Designing an antibody against an acidic face of a DUF6985 protein

This site posed the problem of binding a surface crowded with carboxylates yet interrupted by exposed hydrophobic side chains. Burying an acid costs water that must be replaced by polar partners, whereas a nonpolar patch needs a close fit. The target was a DUF6985 domain-containing protein from Paenibacillus, possibly just one domain of it, and the binder was an antibody Fv.

Target sequence: MNSPLLSELIDTYDFIVSNQEEIKNVILQELFEEYSGFQAKYCDDEDDEFMPDLTCVNDLKPLISLARVHILDVIKDGIAYIGFEFDCSWDEEHGFGVMLFKNEVVAMGGSDSSFLSWIANDHLNESSDSK

Starting antibody: VH: QVQLQESGPGLVKPSETLSLTCSVSGGSISRKFLTWIRQPPGKGLEWVGYISRSGSTYYNPSLKSRITISVAPSKNHFSLELTSMTAADTAVYYCARSYNAVLGDDIYWGQGTLVTVSS VL: DIVMTQSPVSLPVTPGEPASISCNSSQSLLHSDGNNRLDWYLQKPGQSPKLMIYLASKRAFGVPDRFSGSGSGTDFTLKISRVEAEDVGVYYCMQSLQLPHTFGPGTRVDIK

Computed backbone of the complex, before any changes:
């Protein structure tokens, strides 16, 4: 297991800073697309207070709050995979997490989706597989 | 919840082509692994193939010349075509969607649809 | 293709007692990332398969902690510490290390 090179960490940091609005939009859009699935999985009651029906992507903003950013030890093309961990209204215990590579959503689910390295390795393995 | 539903003919004649569609609601097929699995009655599960999140197709070598898996992104559907059907292809066919090729908490299965090959 | 085998073929159980199912692969399922690419599914009668354990030992969402997976390389075990009536069905192991993904033949768990 190799630690990332200093240059890889710097490049990853620069990507996050340079692209933070696009990254936010990509996360919100993916959650919007998956929202009814999350409603069914994470909220068994018909309690609209925790996961109200939505009319637009911006309606998601009050439901989640960024808690941590994870820079993983998995590197593709000089950039680390990045996990975004959120507190969310629908699951205080498990939270909400997203794994990204640059602007691409790799996985989304509970907070574990933001930091489990096997998720990033699965994505990396596909990109290095048969062509 | 993300829901997958298989649709297509329940009965197919020998030598004909099976065509199944998986309809996805409550989630998206974009950037997902889209998989077909089948199960002959009273028997075990067989992986048929998938389309990867990048759009590359991978088919079980035992069936590969007969399989086509494709997507209809505008309809949020994906499909299986299996040519030259025989009695050995009688099975319940399942579709599945996941973020990862390695199965994790994110996999969703359809209910399955029985396809019978009969003259 | 990686060949998967399971034992026993059939496992009659008494509610409240432990149960154990074995899965064996024809070659190691250990990936270079340190995880074994072995999953366990439960298929209840008339239902689609449900993921129970992934990467040999991780419980899927909503799976009770009485289910546990262990093993490495070619030998894997699913344990139920205290069987309940709802645990009846056919358990399949599956490898996802190489294409084609392959399933074991299944172990039928029934209440005796």
């Amino acid at each position: 297991m190799n630690s990332p090179l200093l240059s890889e960490l710097i490049d990853t940091y620069d990507f996050i800073v340079s692209n933070q609005e696009e990254i936010k939009n990509v996360i919100l859009q993916e959650l919007f697309e998956e929202y009814s699935g999350f409603q069914a999985k994470y909220c068994d009651d018909e309690d609209d207070e925790f996961m109200p029906d939505l009319t637009c992507v911006n309606d998601l903003k009050p439901l989640i709050s960024l808690a941590r950013v994870h820079i993983l030890d998995v590197i593709k093309d000089g950039i680390a995979y990045i996990g975004f961990e959120f507190d969310c209204s629908w699951d205080e215990e498990h939270g909400f997490g997203v794994m990204l590579f640059k602007n691409e959503v790799v996985a989304m689910g509970g907070s574990d989706s933001s930091f489990l390295s096997w998720i990033a390795n699965d994505h990396l393995n596909e990109s290095s597989d048969s062509k | 919840q993300v829901q997958l539903q298989e649709s297509g003919p329940g009965l197919v004649k020998p030598s004909e082509t099976l065509s199944l569609t998986c309809s996805v609601s409550g989630g998206s097929i974009s950037r997902k692994f889209l998989t077909w699995i089948r199960q002959p009655p009273g028997k075990g599960l067989e992986w048929v193939g998938y389309i990867s999140r990048s759009g590359s197709t991978y088919y079980n070598p035992s069936l590969k010349s007969r399989i086509t898996i494709s997507v209809a992104p505008s309809k949020n559907h994906f499909s299986l075509e299996l040519t030259s059907m025989t009695a050995a292809d009688t099975a319940v066919y399942y579709c599945a969607r996941s973020y990862n090729a390695v199965l994790g908490d994110d996999i969703y299965w359809g209910q399955g649809t029985l396809v019978t090959v009969s003259s | 293709d990686i060949v998967m085998t399971q034992s026993p073929v059939s496992l009659p159980v008494t509610p409240g007692e432990p149960a154990s199912i074995s899965c064996n692969s024809s070659q190691s399922l250990l990936h270079s990332d340190g995880n074994n690419r072995l999953d366990w599914y439960l298929q209840k009668p008339g239902q689609s398969p449900k993921l129970m354990i992934y990467l040999a030992s991780k419980r899927a969402f909503g799976v009770p902690d009485r289910f546990s997976g262990s093993g490495s390389g070619t030998d894997f075990t699913l344990k139920i510490s205290r069987v309940e009536a709802e645990d009846v069905g056919v358990y399949y192991c599956m490898q996802s290390l190489q294409l084609p993904h392959t399933f074991g033949p299944g172990t039928r768990v029934d209440i005796k």

All structures here were computed, and every verdict on binding came from a prediction of interface quality, not a measurement. Heavy and light chain residues carry the prefixes H: and L: and are numbered sequentially along each chain; target residues have no prefix. Each variant was made from, and compared with, the best design so far, called the baseline.

The first variant combined H:Asn100Asp and H:Gly104Ala in CDR-H3 with L:Asn35Thr in CDR-L1 and L:Tyr54Thr in the framework. H:Asn100 had rested against Trp118 and Asp122, L:Tyr54 had lain against Trp118, and the other two had only grazed that tryptophan. Predicted affinity decreased sharply, and no reliable pose emerged. All four edits altered the surroundings of Trp118, so none could be singled out.

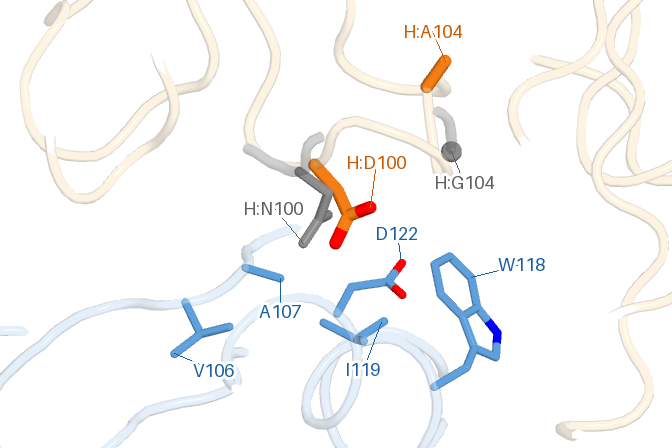
H:Asn100Asp and H:Gly104Ala near Trp118, Ile119 and Asp122, with old side chains gray, new ones orange and target residues blue. Each close-up shows one of several predicted models, with close polar atoms joined by dashes; the discussion ignores those that don't recur across predictions.

H:Asn100Glu changed only the asparagine beside Trp118 and Asp122. By the model, this variant was far less likely to bind, and it could not be placed with confidence. A carboxylate here would probably be repelled by Asp122 and poorly solvated against the indole ring, which may also have applied to the earlier aspartate.

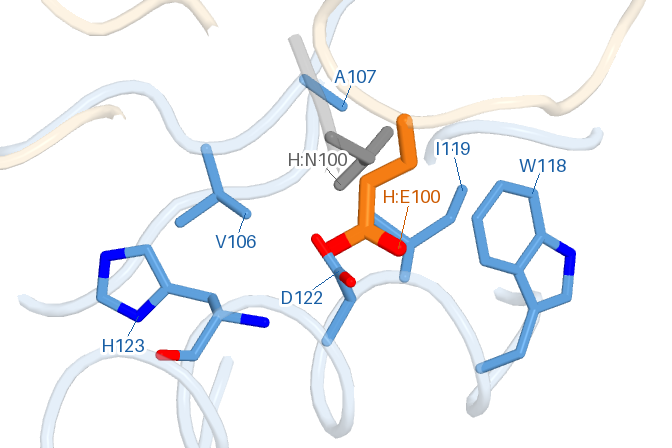
H:Asn100Glu near Trp118 and Asp122, with the variant laid onto the earlier design's pose.

L:Arg37Lys altered a CDR-L1 residue that had no steady contact with the target. Predicted affinity increased, and the variant became the baseline. The lysine made no lasting contact either, and H:Ser54 lost its hydrogen bond to Glu126, so the contacts did not explain the gain.

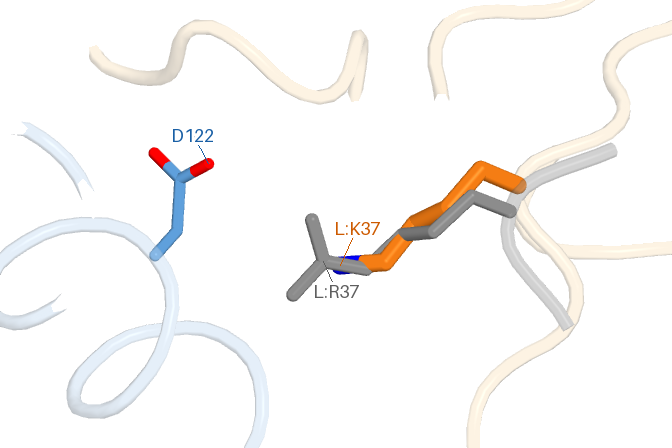
L:Arg37Lys shown with target Asp122.

At the base of CDR-H3, H:Arg97Lys replaced the arginine that formed a salt bridge with Glu34. The model judged this variant more likely to bind, and it was carried forward. Lysine kept the bridge. Elsewhere, H:Ser54 regained Glu126, H:Tyr108 settled against Gly37 and L:Tyr54 hydrogen-bonded to Asp112, while H:Phe33 lost contact with Glu126 and CDR-H3 loosened at Asp122. The gain may have reflected this readjustment more than a preference for lysine.

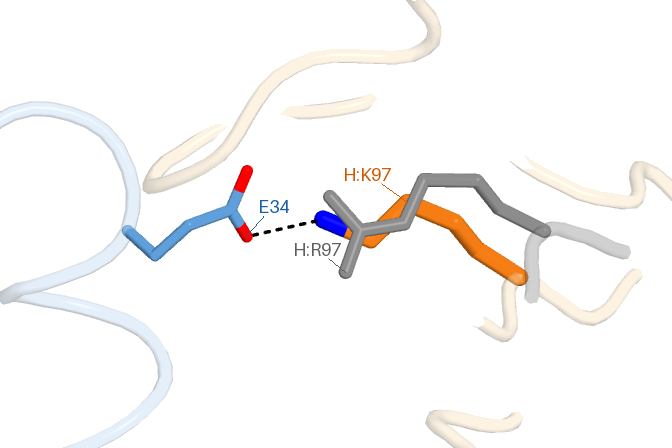
H:Arg97Lys beside target Glu34.

H:Gly27Val added a side chain in CDR-H1 where glycine had just brushed Glu33 and Glu34. The result was a large decrease in predicted affinity, with no dependable pose. Its neighbors, H:Gly26 and H:Ser28, bound the target helix through their backbones, and a branched residue between them may have disturbed that arrangement.

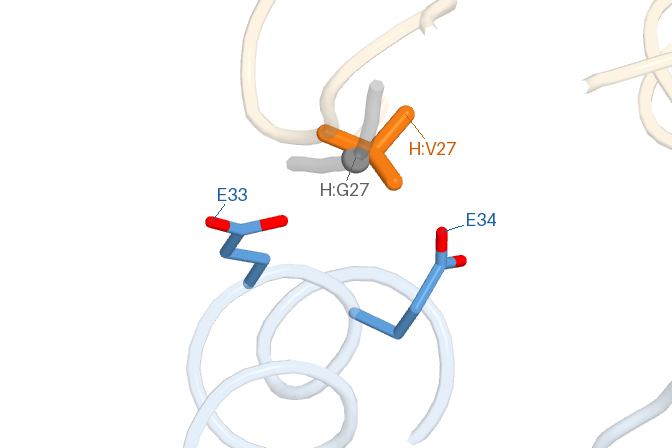
H:Gly27Val near target Glu33 and Glu34.

H:Gly27Arg put a positive charge at the same glycine, at the edge of Glu33 and Glu34. Predicted affinity decreased. The arginine only skimmed Glu33, and the backbone hydrogen bonds from H:Gly26 to Gly37 and H:Ser28 to Glu34 disappeared. New links from H:Ile107 to Lys41 and L:Arg59 to Glu93 did not compensate. As with valine, the loop seemed to need glycine's small size or backbone freedom.

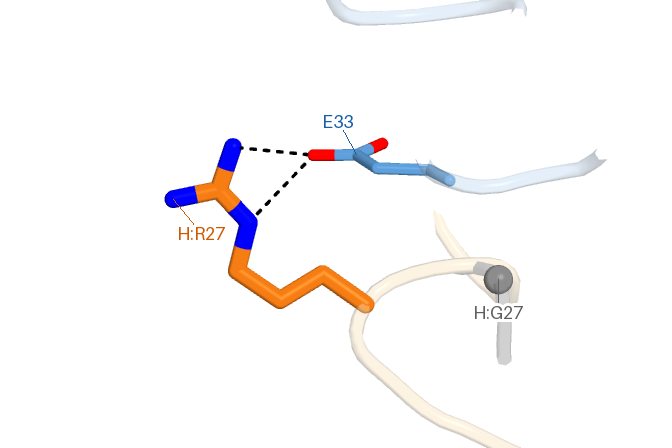
H:Gly27Arg near Glu33, with the old binder laid onto the new pose.

H:Gly26Asp, H:Tyr99Val, H:Ala101Thr and L:Phe61Glu came together. H:Gly26 had made backbone hydrogen bonds with Ser36 and Gly37, and H:Tyr99 had hydrogen-bonded to Glu30 while lying on Ala107 and Met108. H:Ala101 had grazed Asp122, and L:Phe61 had pressed against Lys41, Tyr42 and Asp91. The variant was much less likely to bind, by the model, which found no convincing pose. Removing aromatic surface and adding acids against an acidic target were both plausible causes.

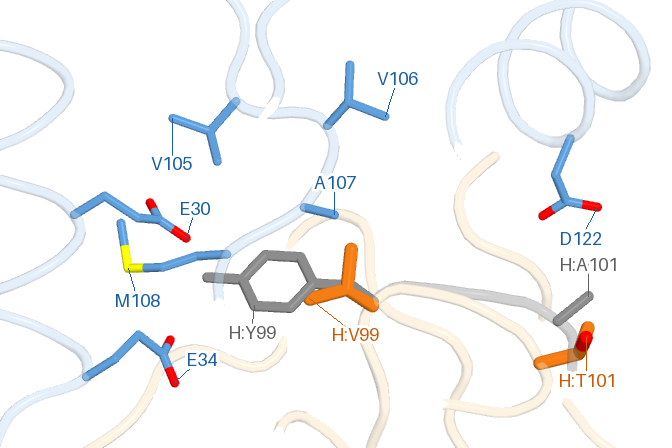
H:Tyr99Val and H:Ala101Thr near Glu30, Ala107, Met108 and Asp122, with the variant laid onto the earlier design's pose.

In CDR-L2, L:Lys58Arg changed a lysine in faint contact with Asp112 and Leu116. Predicted affinity stayed about the same, and the edit was not kept. Arginine did form a salt bridge with Asp112 and lay against Leu116. At the rim of an interface, such a bridge may barely repay the cost of shedding water and immobilizing a long side chain.

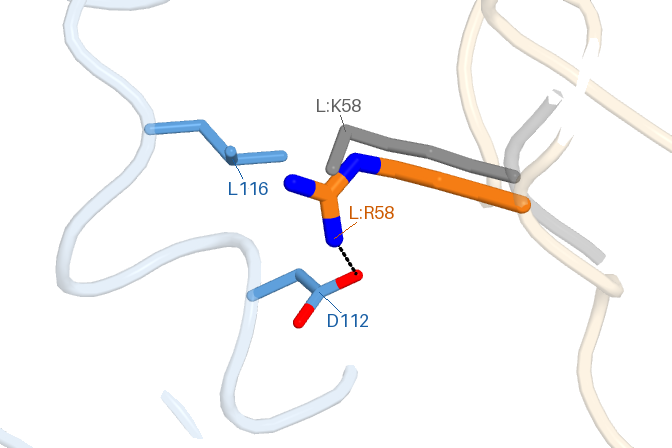
L:Lys58Arg beside target Asp112 and Leu116.

L:Asp33Asn neutralized a CDR-L1 acid that lightly touched Trp118 and Asn121. Predicted affinity decreased greatly. The asparagine still grazed Trp118, and H:Leu103 now leaned on that ring. These small changes did not account for the loss, though the aspartate may have helped shape its own loop.

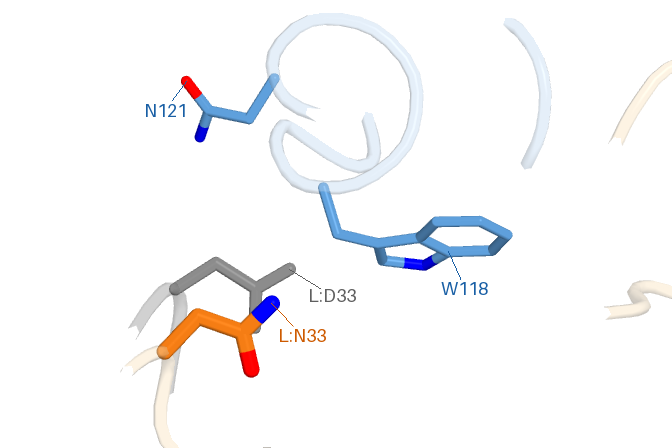
L:Asp33Asn near target Trp118 and Asn121.

Another variant joined H:Arg53His in CDR-H2, H:Asn100Leu in CDR-H3 and L:Leu97Ile in CDR-L3. H:Arg53 had lain against His123 and Glu126, with a backbone hydrogen bond to the latter. H:Asn100 had touched Trp118, and L:Leu97 had no steady partner. Predicted affinity increased, making this the baseline. H:His53 stayed against His123 and Glu126 and hydrogen-bonded to the His123 backbone. H:Leu100 nestled against Trp118, Ile119 and Asp122, while L:Ile97 brushed Ser128, Asp129 and Ser130. H:Phe33 and H:Tyr50 also engaged Glu126, although H:Arg31 lost its salt bridge with Glu30. Leucine plausibly suited the nonpolar patch where acids had fared poorly, but its contribution was not isolated.

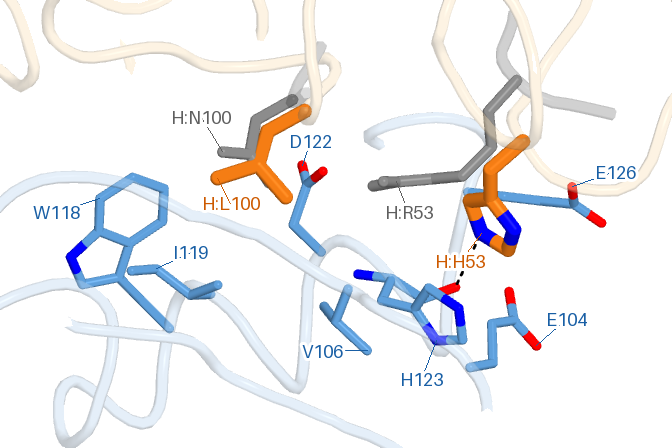
H:Arg53His and H:Asn100Leu near Trp118, Ile119, Asp122, His123 and Glu126.

H:Gly27Ser, H:Phe33Ala and L:Asp33Glu were then combined. The glycine had skimmed Glu33 and Glu34, the phenylalanine had rested on Glu126, and the aspartate had grazed Trp118. The model rated binding far less likely. H:Ser27 hydrogen-bonded to Glu34, and L:Glu33 to the backbone of Ser117 and Trp118, but the pose shifted, H:Ala33 had no steady contact, and H:Ser28 lost its hold on the helix. The new bonds apparently could not offset the disrupted fit, for which any of the edits might have been responsible.

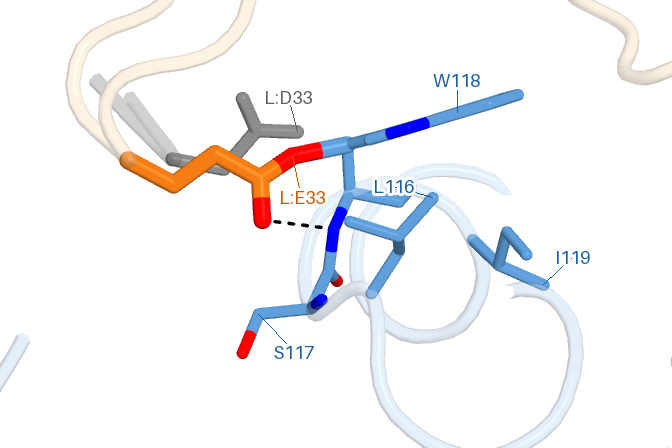
L:Asp33Glu near Ser117 and Trp118, with the old binder laid onto the new pose.

H:Ser52Lys replaced a CDR-H2 serine that sat against Glu126 and hydrogen-bonded to it. A steep decrease in predicted affinity followed. The lysine found no steady partner, the pose moved, and H:Tyr50 and H:His53 lost their bonds to the target backbone. Although the charges were complementary, lysine was probably too long for a space that a short hydroxyl side chain had filled.

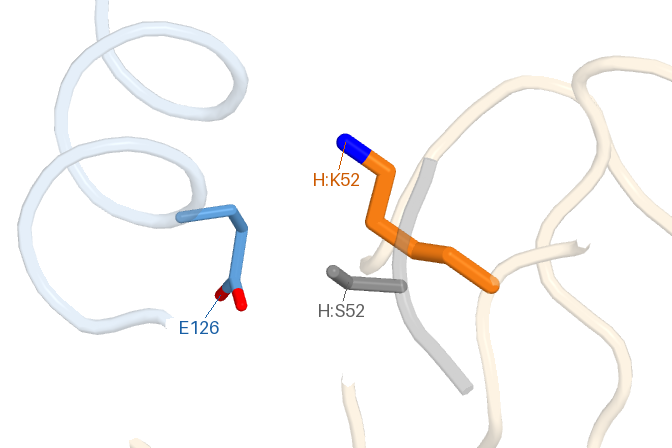
H:Ser52Lys beside target Glu126.

H:Gly27Lys, H:Ser54Arg and H:Tyr99Ile were made at once. They removed the glycine bordering Glu33 and Glu34, a serine hydrogen-bonded to Glu126, and the tyrosine spanning Glu30, Ala107 and Met108. This variant was far less likely to bind, by the model, and yielded no trustworthy pose. Losing the glycine may have sufficed, given the earlier single edits, so little could be concluded about the other positions.

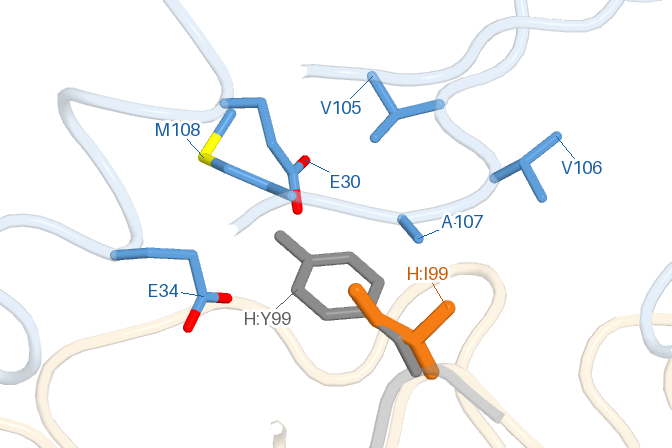
H:Tyr99Ile near Glu30, Ala107 and Met108, with the variant laid onto the earlier design's pose.

H:Ser28Ile changed a CDR-H1 residue that lay against Glu33 and bonded to Glu34 through its backbone. Predicted affinity decreased. Isoleucine kept both interactions; elsewhere H:Arg31 regained Glu30 and H:Tyr58 bonded to Glu126, while H:Tyr58 and L:Leu99 lost contact with Ser127. The contacts gave no clear explanation, although a hydrophobic side chain is a poor neighbor for hydrated carboxylates.

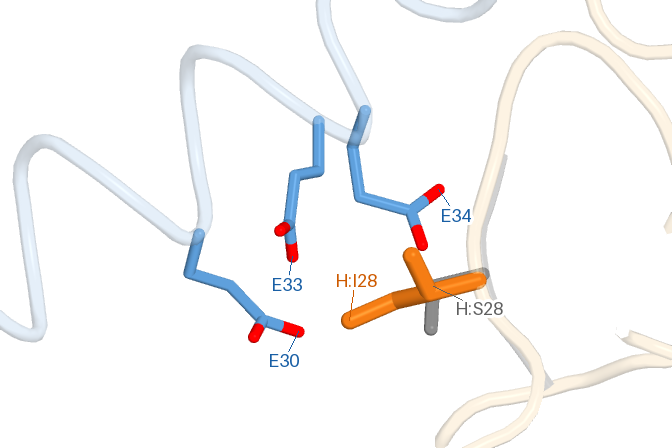
H:Ser28Ile near target Glu30, Glu33 and Glu34.

H:Ser30Arg and H:Arg31Asn in CDR-H1 were combined with H:Gly55Arg in CDR-H2 and the reversion H:Lys97Arg. H:Ser30 and H:Gly55 had lacked steady contacts, H:Arg31 had rested on Glu104, and H:Lys97 had paired with Glu34. Predicted affinity increased, and all four edits entered the baseline. H:Arg30 formed salt bridges with Glu30 and Glu33, H:Asn31 grazed Glu104 and Val105, H:Arg55 had no steady partner, and H:Arg97 kept the bridge to Glu34. The backbones of H:Gln1 and H:Gly26 also bonded to Ser36. Greater positive charge may have helped, but no single edit could be credited.

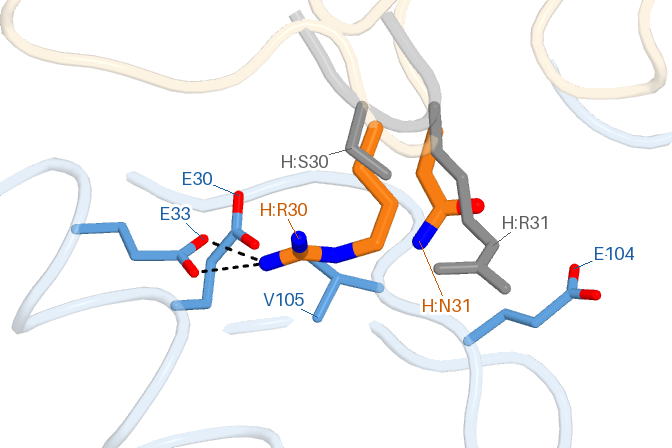
H:Ser30Arg and H:Arg31Asn near Glu30, Glu33, Glu104 and Val105.

H:Arg30Asn removed the arginine that now bridged Glu30 and Glu33. Predicted affinity was essentially unchanged, and the baseline stood. Asparagine made no steady contact, and H:Asp105 lost its backbone bond to Lys41. The arginine's salt bridges thus appeared dispensable and were unlikely to explain the preceding gain alone.

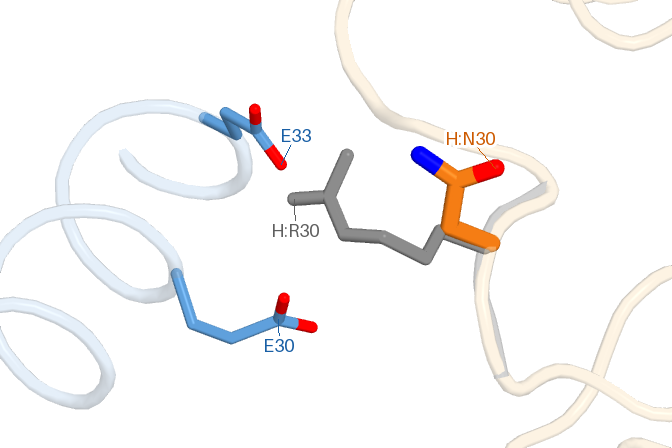
H:Arg30Asn near target Glu30 and Glu33.

H:Tyr50Met, H:Tyr99Phe and L:Ser96His each removed a hydroxyl group. H:Tyr50 had hydrogen-bonded to the Glu126 backbone, H:Tyr99 had bonded to Glu30 while covering Ala107 and Met108, and the backbone of L:Ser96 had bonded to Ser128. By the model, binding became less likely. H:Met50 lay against Ser127, H:Phe99 retained Ala107 and Met108 but lost Glu30, and L:His96 only brushed Ser128. Each position had given up its hydrogen bonding, and the remaining packing probably could not replace it.

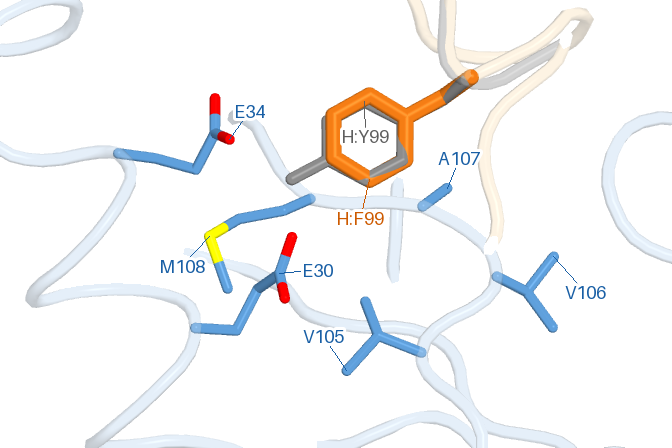
H:Tyr99Phe near target Glu30, Ala107 and Met108.

The best design overall was the baseline established when H:Ser30Arg and its companion edits were accepted. It differed from the start by H:Ser30Arg, H:Arg31Asn, H:Arg53His, H:Gly55Arg, H:Asn100Leu, L:Arg37Lys and L:Leu97Ile, with H:Arg97 restored. Its predicted affinity was far higher than the starting antibody's, and its interface was modelled with confidence.

Final antibody: VH: QVQLQESGPGLVKPSETLSLTCSVSGGSIRNKFLTWIRQPPGKGLEWVGYISHSRSTYYNPSLKSRITISVAPSKNHFSLELTSMTAADTAVYYCARSYLAVLGDDIYWGQGTLVTVSS VL: DIVMTQSPVSLPVTPGEPASISCNSSQSLLHSDGNNKLDWYLQKPGQSPKLMIYLASKRAFGVPDRFSGSGSGTDFTLKISRVEAEDVGVYYCMQSIQLPHTFGPGTRVDIK

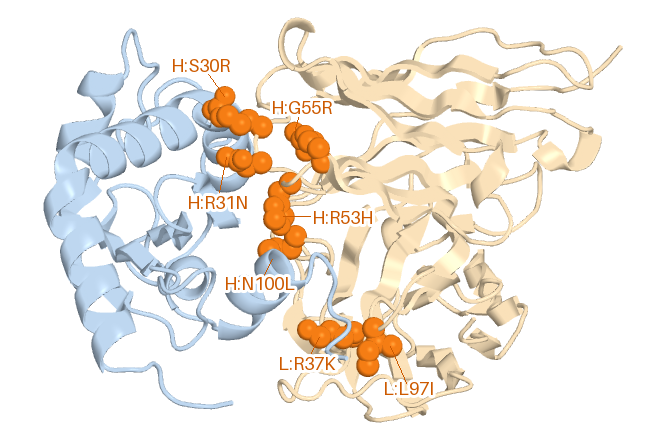
The whole final complex, with the target pale blue, the binder pale orange and side chains that differ from the start as orange spheres.

Taken together, the predictions favored a binder that answered each part of this surface differently. At Glu30 and Glu34, they favored positive charges from H:Lys32 and from arginine or lysine at H:97, with H:Gly27 preserving the backbone's approach to the helix. H:Tyr99 offered both a hydroxyl for Glu30 and a ring for Ala107 and Met108. Around Trp118 and Ile119, the favored design used nonpolar side chains, notably H:Leu100, H:Val102 and L:Leu55, while the CDR-H3 backbone bonded to Asp122. Glu126 was held by the hydroxyls of H:Ser52, H:Ser54 and H:Tyr58, with H:Phe33, H:Tyr50 and H:His53 alongside, and L:Phe61 covered Lys41 and Tyr42.

The predictions disfavored an acid at H:100, replacement of H:Gly27 or L:Asp33, a bulky hydrophobe at H:28 and a long cation at H:52. Extra salt bridges at the rim made little difference, so positive charge was favored only where it fitted without disturbing the close packing and hydrogen bonds.